Fitting an antibody Fv to a transcriptional repressor

An arginine on one of the target's helices offers a binder a positive charge, hydrogen-bond donors and a long stem to pack against. The target is a transcriptional repressor, or possibly one domain of it, from an unclassified Candidatus Sulfomarinibacter. All structures and binding outcomes here are computational predictions, not measured results.

Target sequence: MQRRIILGAVLDLDNHPSADQVFDAVAEREPGIARTTVYRTLDHLARIGIITKACHPGRVARFDVRTELHHHLVCLHCDEFVDLDHDAFDGLTIPDTSAYGFEVSDYRVHVRGICRNCLEKTSKEESR

Starting antibody Fv: VH: QVQLVQSGAEVKKPGSSVKVSCKASGGNFLDYDVGWVRQAPGQGLEWMGVILPKYDVPDYPQRFQGRVTITADESTATAYMELRSLRSDDTAVYYCARFQGLAVFGPRKVYWGQGTLVTVSS VL: DIQMTQSPSSLSASVGDRVTITCRASDMVDNEVNWYQHKPGEAPKLLIYSASILQTGVPSRFSGSGSGTDFTLTINNLQPEDFATYYCQQDYADPYSFGGGTKVEIK

This is the structural model for those sequences.
């Protein structure tokens, strides 16, 4: 029961929700639910492949109902995640990795930058 | 192999506080939750709360809300349980336990500390 | 918070007996109930998880059943090492909770 409500919240949120955002949505329907229960459930759903957990260093984890391979554009200031289609980097050449003893299965691209909104806020603060 | 070593026995006066440590070795500290359980003499097992080190988020039973604080320090792989405003009925053996939370397929991995006797007497 | 009500609080039995211990949750916990064995001076030992799944290394004379709110631990062919206190525990929702325990004593 709780797993369905939590998964439903991930589905209903329209922007790669964080665990905190999922908790806030679930708590509106289930006021007595513990934050630890929601967080543990999200990690479990990601571990078994029902949702995807997207992380990058120094940032909070985001959850995504898309389980197919795709890429992300990430704002380093506000943590906004934007989906990039799987074919956005079809022209990317993976170096020959046979010398390292690896058999490559896939890759994921995180394009990191600063979104327009954050750039505008930074410019405004500096001009003061 | 995960091993848990707790701090030594303590004797405390009513009204004071105690902080019990639980040092983990082996495994990845963030992969397991850390729970705390106590058993008073002649009593059953009593859940005191948990921390999820990955999120640095604790949860406590209503009866301990406001008196207990559970924390984790990833850099030393150590969890702590602090119980404040001690009473004589807080005399108990306190255990830490490390476990993967919900729905782990295959054998459940649960590791227990050796226990820490806390005696509250005037 | 979910309360676990365990029955009986104690029982006397002989080696070879079949014993049954019950546990009832105050709210739906699906199948998220564990059974522990606890002997003085030792840490609790997990016997059964997810209501009915035997932990590695636990003898098959232990079995668990139930779902929803009502759960049962059964020990067949009781052995001398089985005299201990047994606890149910829900891990469905934080905070977790234990039943009051059942002390299994030699008759």
């Amino acid at each position: 029961m709780q797993r369905r409500i939590i998964l439903g919240a991930v589905l209903d949120l329209d922007n790669h929700p964080s665990a905190d955002q999922v908790f806030d949505a679930v708590a509106e329907r289930e006021p007595g639910i513990a934050r630890t229960t929601v967080y543990r459930t999200l990690d479990h759903l990601a571990r078994i492949g029902i949702i995807t957990k997207a992380c990058h260093p120094g940032r909070v984890a985001r959850f995504d109902v898309r389980t197919e391979l795709h890429h992300h554009l990430v704002c380093l200031h506000c943590d906004e995640f934007v989906d990039l289609d799987h074919d956005a980097f079809d022209g990317l050449t993976i170096p020959d990795t046979s010398a390292y003893g690896f058999e490559v299965s896939d890759y994921r691209v995180h394009v990191r930058g600063i979104c327009r909104n954050c750039l505008e806020k930074t410019s405004k603060e500096e001009s003061r | 192999q995960v091993q848990l070593v707790q701090s030594g026995a303590e004797v405390k006066k009513p009204g004071s506080s105690v902080k019990v440590s639980c040092k983990a070795s082996g495994g990845n500290f963030l992969d397991y939750d850390v729970g705390w359980v106590r058993q008073a003499p002649g009593q059953g097992l009593e859940w005191m709360g948990v921390i999820l080190p990955k999120y640095d988020v604790p949860d406590y039973p209503q009866r301990f809300q406001g008196r207990v604080t559970i924390t984790a320090d990833e850099s030393t792989a150590t969890a702590y349980m602090e119980l404040r405003s001690l009473r004589s009925d807080d005399t108990a053996v306190y255990y830490c336990a490390r476990f993967q939370g919900l729905a782990v397929f295959g054998p459940r991995k649960v590791y227990w500390g050796q226990g820490t006797l806390v005696t509250v007497s005037s | 918070d979910i309360q676990m009500t365990q029955s009986p609080s104690s029982l006397s039995a002989s080696v070879g007996d079949r014993v049954t211990i019950t546990c009832r949750a105050s709210d739906m916990v699906d199948n998220e109930v564990n059974w522990y064995q606890h002997k003085p001076g030792e840490a609790p030992k997990l016997l059964i998880y997810s209501a009915s799944i035997l932990q590695t290394g636990v003898p098959s004379r232990f079995s668990g059943s139930g779902s929803g709110t009502d759960f049962t631990l059964t020990i067949n062919n009781l052995q001398p090492e089985d005299f201990a206190t047994y606890y149910c525990q829900q891990d469905y929702a934080d905070p977790y909770s234990f039943g009051g325990g059942t002390k299994v004593e030699i008759k």

Numbering is sequential along each chain. Binder residues are labelled heavy-chain or light-chain, and unlabelled residues belong to the target. The arginine is Arg40, whose helix also carries Thr36, Thr37, Tyr39, Asp43 and His44. Each candidate is built on the best design so far, the incumbent, and compared with it.

The first candidate combines heavy-chain Asp33→Ser, heavy-chain Leu52→Lys and light-chain Tyr92→Glu. The aspartate forms a salt bridge with Arg40, the leucine packs against Thr36 and Arg40, and the tyrosine rests on Gln2. The calculation strongly disfavors this set and finds no reliable pose. Removing a negative charge and adding a positive one beside Arg40 is a plausible cause, though the replacements cannot be judged separately.

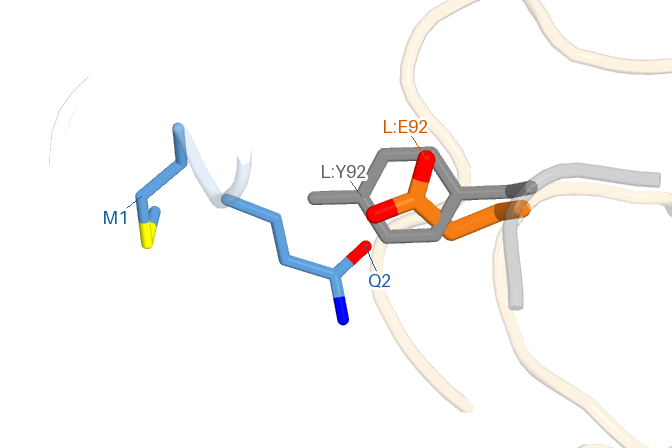
Light-chain Tyr92→Glu is overlaid on the earlier pose near Met1 and Gln2, with the old side chain gray, the new one orange and target residues blue. The close-ups each come from a single predicted structure, whose polar contacts are dashed; the discussion ignores those that don't recur across predictions.

Next come heavy-chain Pro58→Thr, heavy-chain Leu102→Phe and light-chain Tyr96→Trp. The proline grazes Thr36, the leucine packs against Arg40 and Thr41, and the tyrosine hydrogen-bonds to Arg40. Predicted binding is about unchanged, so the incumbent stays. The phenylalanine lies against Arg3, Arg40 and His44, the tryptophan trades a hydrogen bond for packing, and heavy-chain Ala103 loses its backbone bond to His44. Gains and losses may cancel.

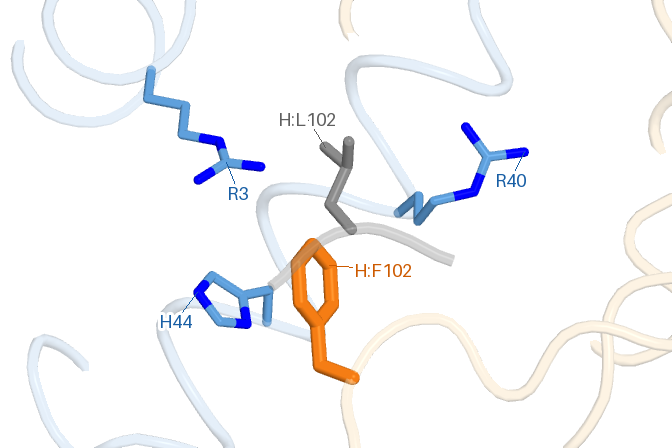
Heavy-chain Leu102→Phe is shown with Arg3, Arg40 and His44, the old binder overlaid on the new pose.

Light-chain Asp94→Asn replaces a residue that hydrogen-bonds to Thr36 and Thr37 and makes a salt bridge with Arg40. By the model, this candidate is far less likely to bind, and it has no dependable pose. Asparagine keeps nearly the same shape but is neutral, which suggests that the carboxylate itself matters.

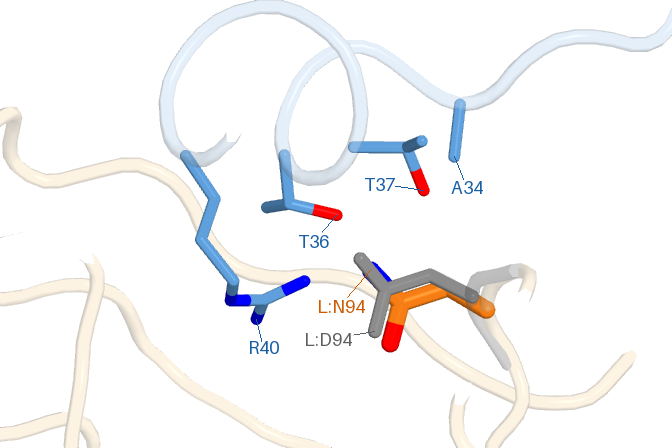
Light-chain Asp94→Asn is overlaid on the earlier pose beside Thr36, Thr37 and Arg40.

Heavy-chain Lys54→Phe replaces a lysine that pairs with Asp43 but also sits near the like charge of Lys53. The result is a large predicted gain, and the candidate becomes the incumbent. The ring packs against Lys53, Cys55 and Ala61, while heavy-chain Leu102 slips off Arg40. Relieving repulsion and covering a partly nonpolar patch probably outweigh the lost salt bridge.

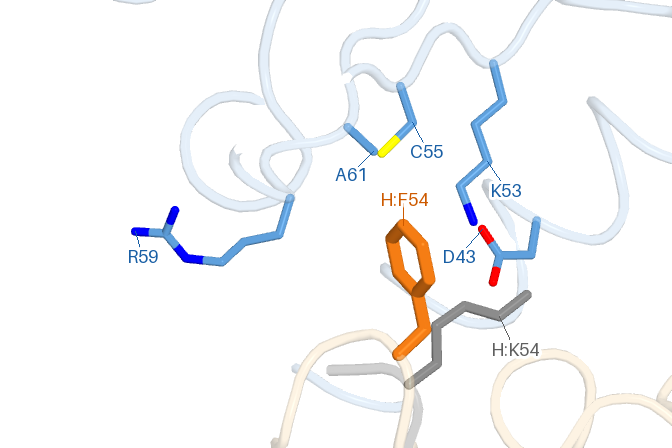
Heavy-chain Lys54→Phe is shown with Asp43, Lys53, Cys55 and Ala61.

Another candidate makes the heavy-chain replacements Val50→Gln, Tyr55→Trp and Val104→Asn. The first valine skims Thr36 and Arg40, and the second packs against Ile48. The tyrosine lies against Ala19, Tyr39 and Asp43 and hydrogen-bonds to Asp43. Together the replacements are expected to hurt, and they are dropped. Yet the glutamine bonds to Arg40, the asparagine bonds to His44, and the tryptophan keeps the Asp43 bond while reaching Ala61 and Phe63. Lost packing on Ile48, or the cost of stripping water from polar groups, may outweigh these additions.

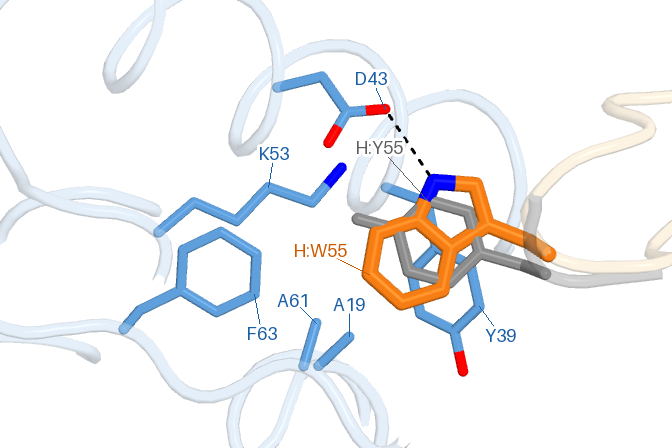
Heavy-chain Tyr55→Trp is shown among Ala19, Tyr39, Asp43, Ala61 and Phe63.

Light-chain Asp30→Glu lengthens a side chain that hydrogen-bonds to the backbone of Met1. The calculation is essentially indifferent, and the aspartate stays. Glutamate makes the same bond, so either reach seems to serve.

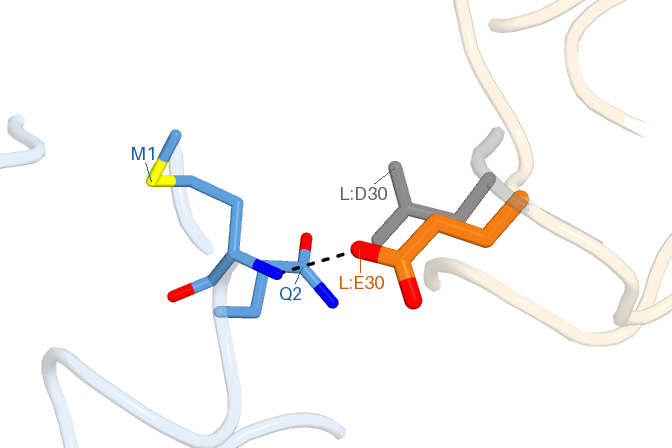
Light-chain Asp30→Glu is shown beside Met1 and Gln2.

Now consider heavy-chain Pro58→Ala, heavy-chain Val110→Ile and light-chain Asn31→Ser. The proline only brushes Thr36, and the others have no lasting contact with the target. The calculation favors this candidate, and all three replacements carry forward. Their own contacts are unchanged, but heavy-chain Tyr55 gains a hydrogen bond to Lys53. A subtle loop adjustment is possible, though the contacts do not reveal which replacement is responsible.

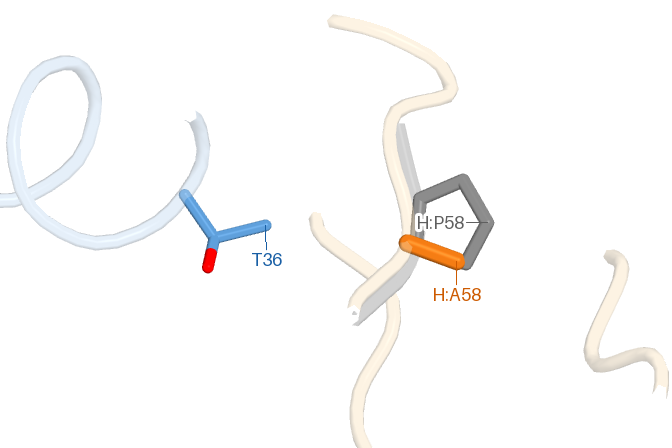
Heavy-chain Pro58→Ala is shown next to Thr36.

Heavy-chain Val57→Met changes a residue packed against Arg35, Thr36 and Tyr39. It brings a predicted loss and is set aside. Methionine touches the same residues, but heavy-chain Tyr55 loses its contact with Ala19 and its bond to Lys53. The longer side chain may displace this neighbor.

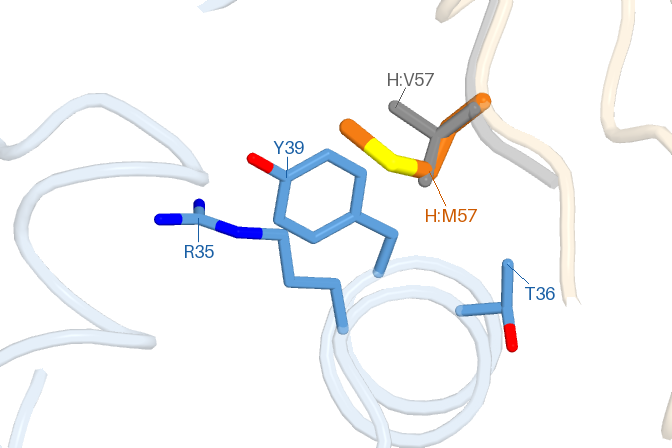
Heavy-chain Val57→Met is shown with Arg35, Thr36 and Tyr39.

Heavy-chain Leu52→Pro alters the leucine lying against Thr36 and Arg40. This is expected to hurt badly, and the model cannot place the binder with confidence. Proline has less reach and constrains the backbone, so it may both remove packing and distort the loop.

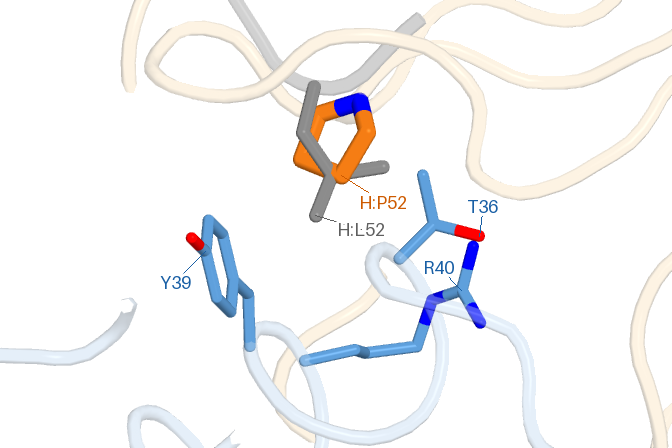
Heavy-chain Leu52→Pro is overlaid on the earlier pose near Thr36, Tyr39 and Arg40.

The following candidate joins heavy-chain Tyr55→Ile, heavy-chain Leu102→Thr and light-chain Asp94→Ser. The tyrosine bonds to Asp43 and Lys53. The leucine now packs against Arg40 and His44, with backbone bonds to His44 and Arg47, and the aspartate holds Thr36, Thr37 and Arg40. The predicted loss is large, with no trustworthy pose. Given the earlier asparagine result, losing the carboxylate could be enough, although the others may contribute.

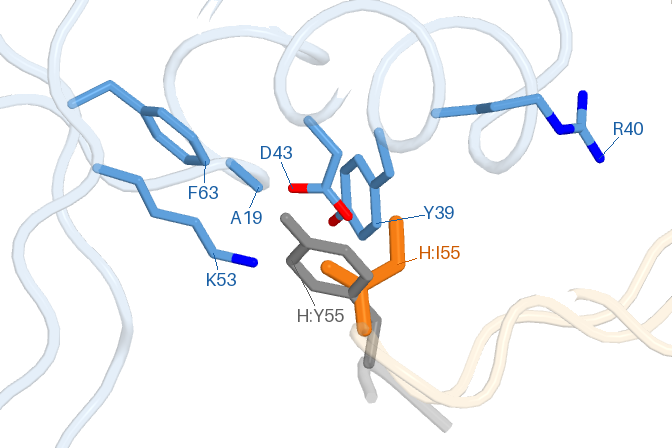
Heavy-chain Tyr55→Ile is overlaid on the earlier pose among Tyr39, Asp43 and Lys53.

Heavy-chain Tyr55→Phe removes only the hydroxyl that bonds to Asp43 and Lys53. The calculation disfavors it heavily. The ring still packs against Ala19, Tyr39 and Asp43 and also meets Phe63, but the hydrogen bonds are gone. A nonpolar ring probably covers Asp43 without giving it a polar partner.

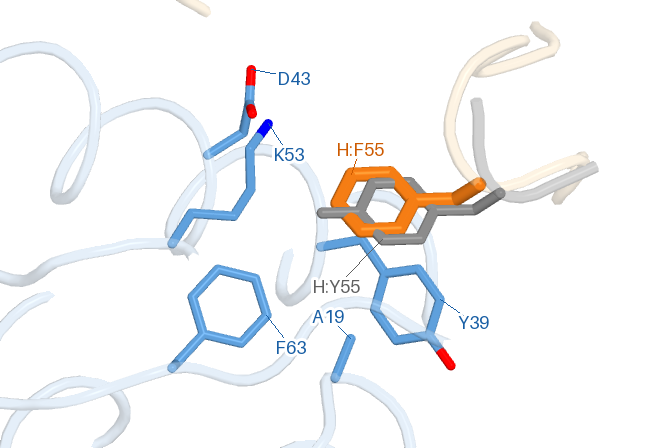
Heavy-chain Tyr55→Phe is shown with Ala19, Tyr39, Asp43, Lys53 and Phe63.

The heavy-chain replacements Leu52→Pro, Leu102→Ile and Ala103→Glu are then tried together. The first leucine contacts Thr36 and Arg40, the second Arg40, His44 and Arg47, and the alanine has no stable partner. The model finds this candidate much less likely to bind and gives no settled pose. The proline did the same alone, so we learn little about its companions.

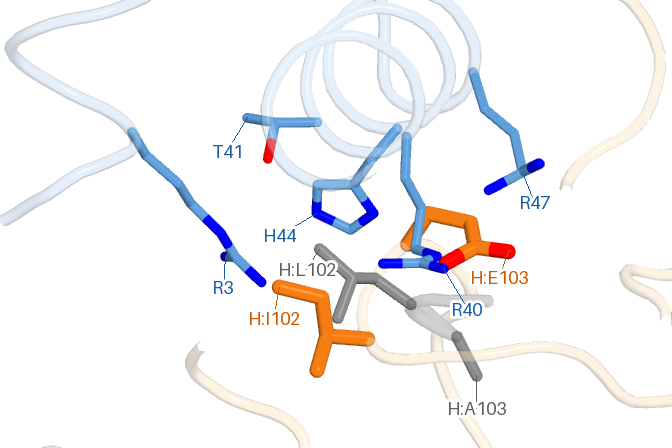
Heavy-chain Leu102→Ile and Ala103→Glu are overlaid on the earlier pose near Arg40, His44 and Arg47.

Heavy-chain Leu102→Glu is paired with light-chain Ala93→Asn. The leucine still contacts Arg40, His44 and Arg47, while the alanine hardly reaches Gln2 and Thr37. The pair is expected to help and becomes the incumbent. The glutamate keeps only packing on His44. The asparagine bonds to Thr37 and the backbones of Gly32 and Ala34, and packs against Ile33, while light-chain Asp94 gives up some bonding to Thr37. An amide suits exposed loop backbone and may explain the gain, but neither replacement is tested alone.

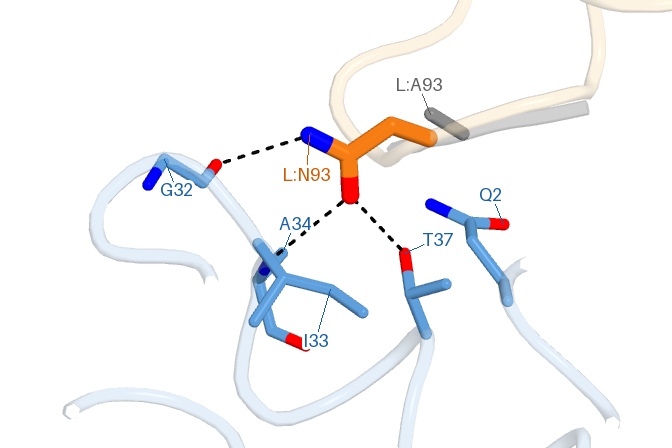
Light-chain Ala93→Asn is shown with Gly32, Ile33, Ala34 and Thr37.

Heavy-chain Tyr55→Ser comes with heavy-chain Val57→Asn. The tyrosine packs against Tyr39 and bonds to Asp43, and the valine covers Arg35, Thr36 and Tyr39. The calculation disfavors the pair, which is not kept. Both new residues touch only Tyr39. Heavy-chain Phe54 moves from Lys53 and Ala61 to Tyr39 and Asp43, and heavy-chain Asp31 gains a salt bridge with Arg47. This rearrangement apparently falls short of replacing the lost contacts.

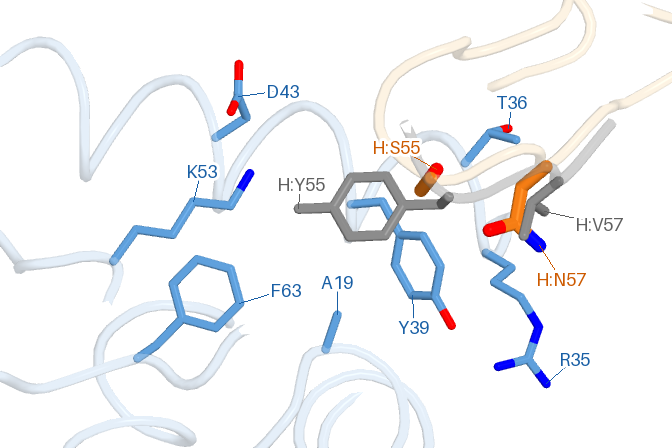
Heavy-chain Tyr55→Ser and Val57→Asn are shown with Arg35, Thr36, Tyr39 and Asp43.

Light-chain Asp94→Trp exchanges the partner of Thr36, Thr37 and Arg40 for a bulky aromatic residue. A large predicted loss follows. Tryptophan packs only against Ala34. Heavy-chain Asp59 picks up bonds to Thr36, but light-chain Tyr92 leaves Gln2 and light-chain Asn93 loses Gly32. The missing carboxylate is again the likely problem, perhaps compounded by bulk.

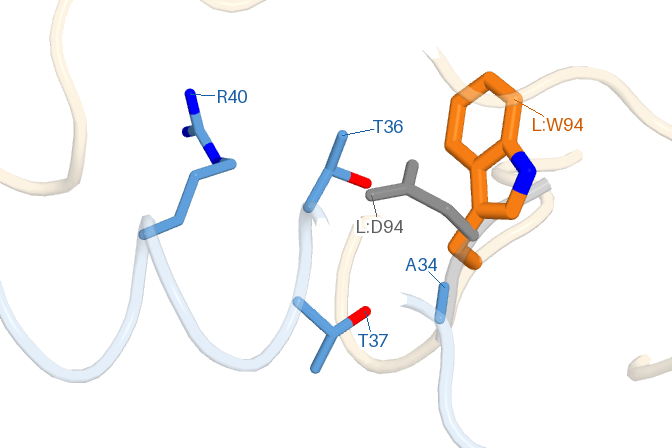
Light-chain Asp94→Trp is shown with Ala34, Thr36, Thr37 and Arg40.

Heavy-chain Glu102→Tyr replaces a residue that rests against His44. The model sees no real difference, and the glutamate remains. Tyrosine also packs against His44, and heavy-chain Phe54 regains contact with Cys55. A negative charge therefore seems unnecessary here.

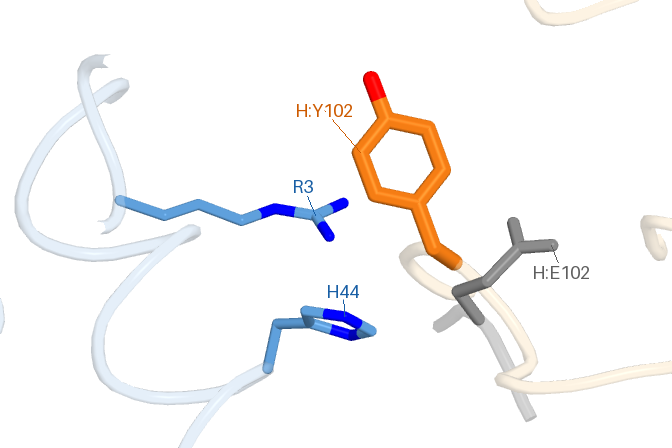
Heavy-chain Glu102→Tyr is shown with Arg3 and His44.

The best design overall carries heavy-chain Lys54→Phe, Pro58→Ala, Leu102→Glu and Val110→Ile, together with light-chain Asn31→Ser and Ala93→Asn. The calculation favors it strongly over the start and models its interface with confidence.

Final sequence: VH: QVQLVQSGAEVKKPGSSVKVSCKASGGNFLDYDVGWVRQAPGQGLEWMGVILPFYDVADYPQRFQGRVTITADESTATAYMELRSLRSDDTAVYYCARFQGEAVFGPRKIYWGQGTLVTVSS VL: DIQMTQSPSSLSASVGDRVTITCRASDMVDSEVNWYQHKPGEAPKLLIYSASILQTGVPSRFSGSGSGTDFTLTINNLQPEDFATYYCQQDYNDPYSFGGGTKVEIK

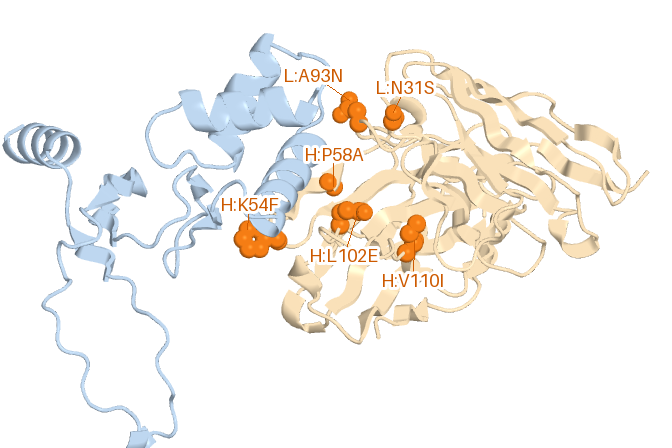
The whole final complex is shown with the target pale blue, the binder pale orange and the side chains that differ from the start as orange spheres.

The predictions favor surrounding Arg40 with the carboxylates of light-chain Asp94 and heavy-chain Asp33, with the clearest evidence for the former. Along the same helix they favor nonpolar packing from heavy-chain Leu52 and the compact heavy-chain Val57, and a ring with a hydroxyl for Asp43, as heavy-chain Tyr55 supplies. The patch around Lys53 and Ala61 suits the uncharged ring of heavy-chain Phe54. More tentatively, the loop from Gly32 to Ala34 suits the amide of light-chain Asn93, while heavy-chain position 102 accepts varied side chains beside His44. The model argues against removing the negative charge at light-chain 94 and, on the heavy chain, against proline at 52, lysine at 54, losing the hydroxyl at 55 and a long side chain at 57.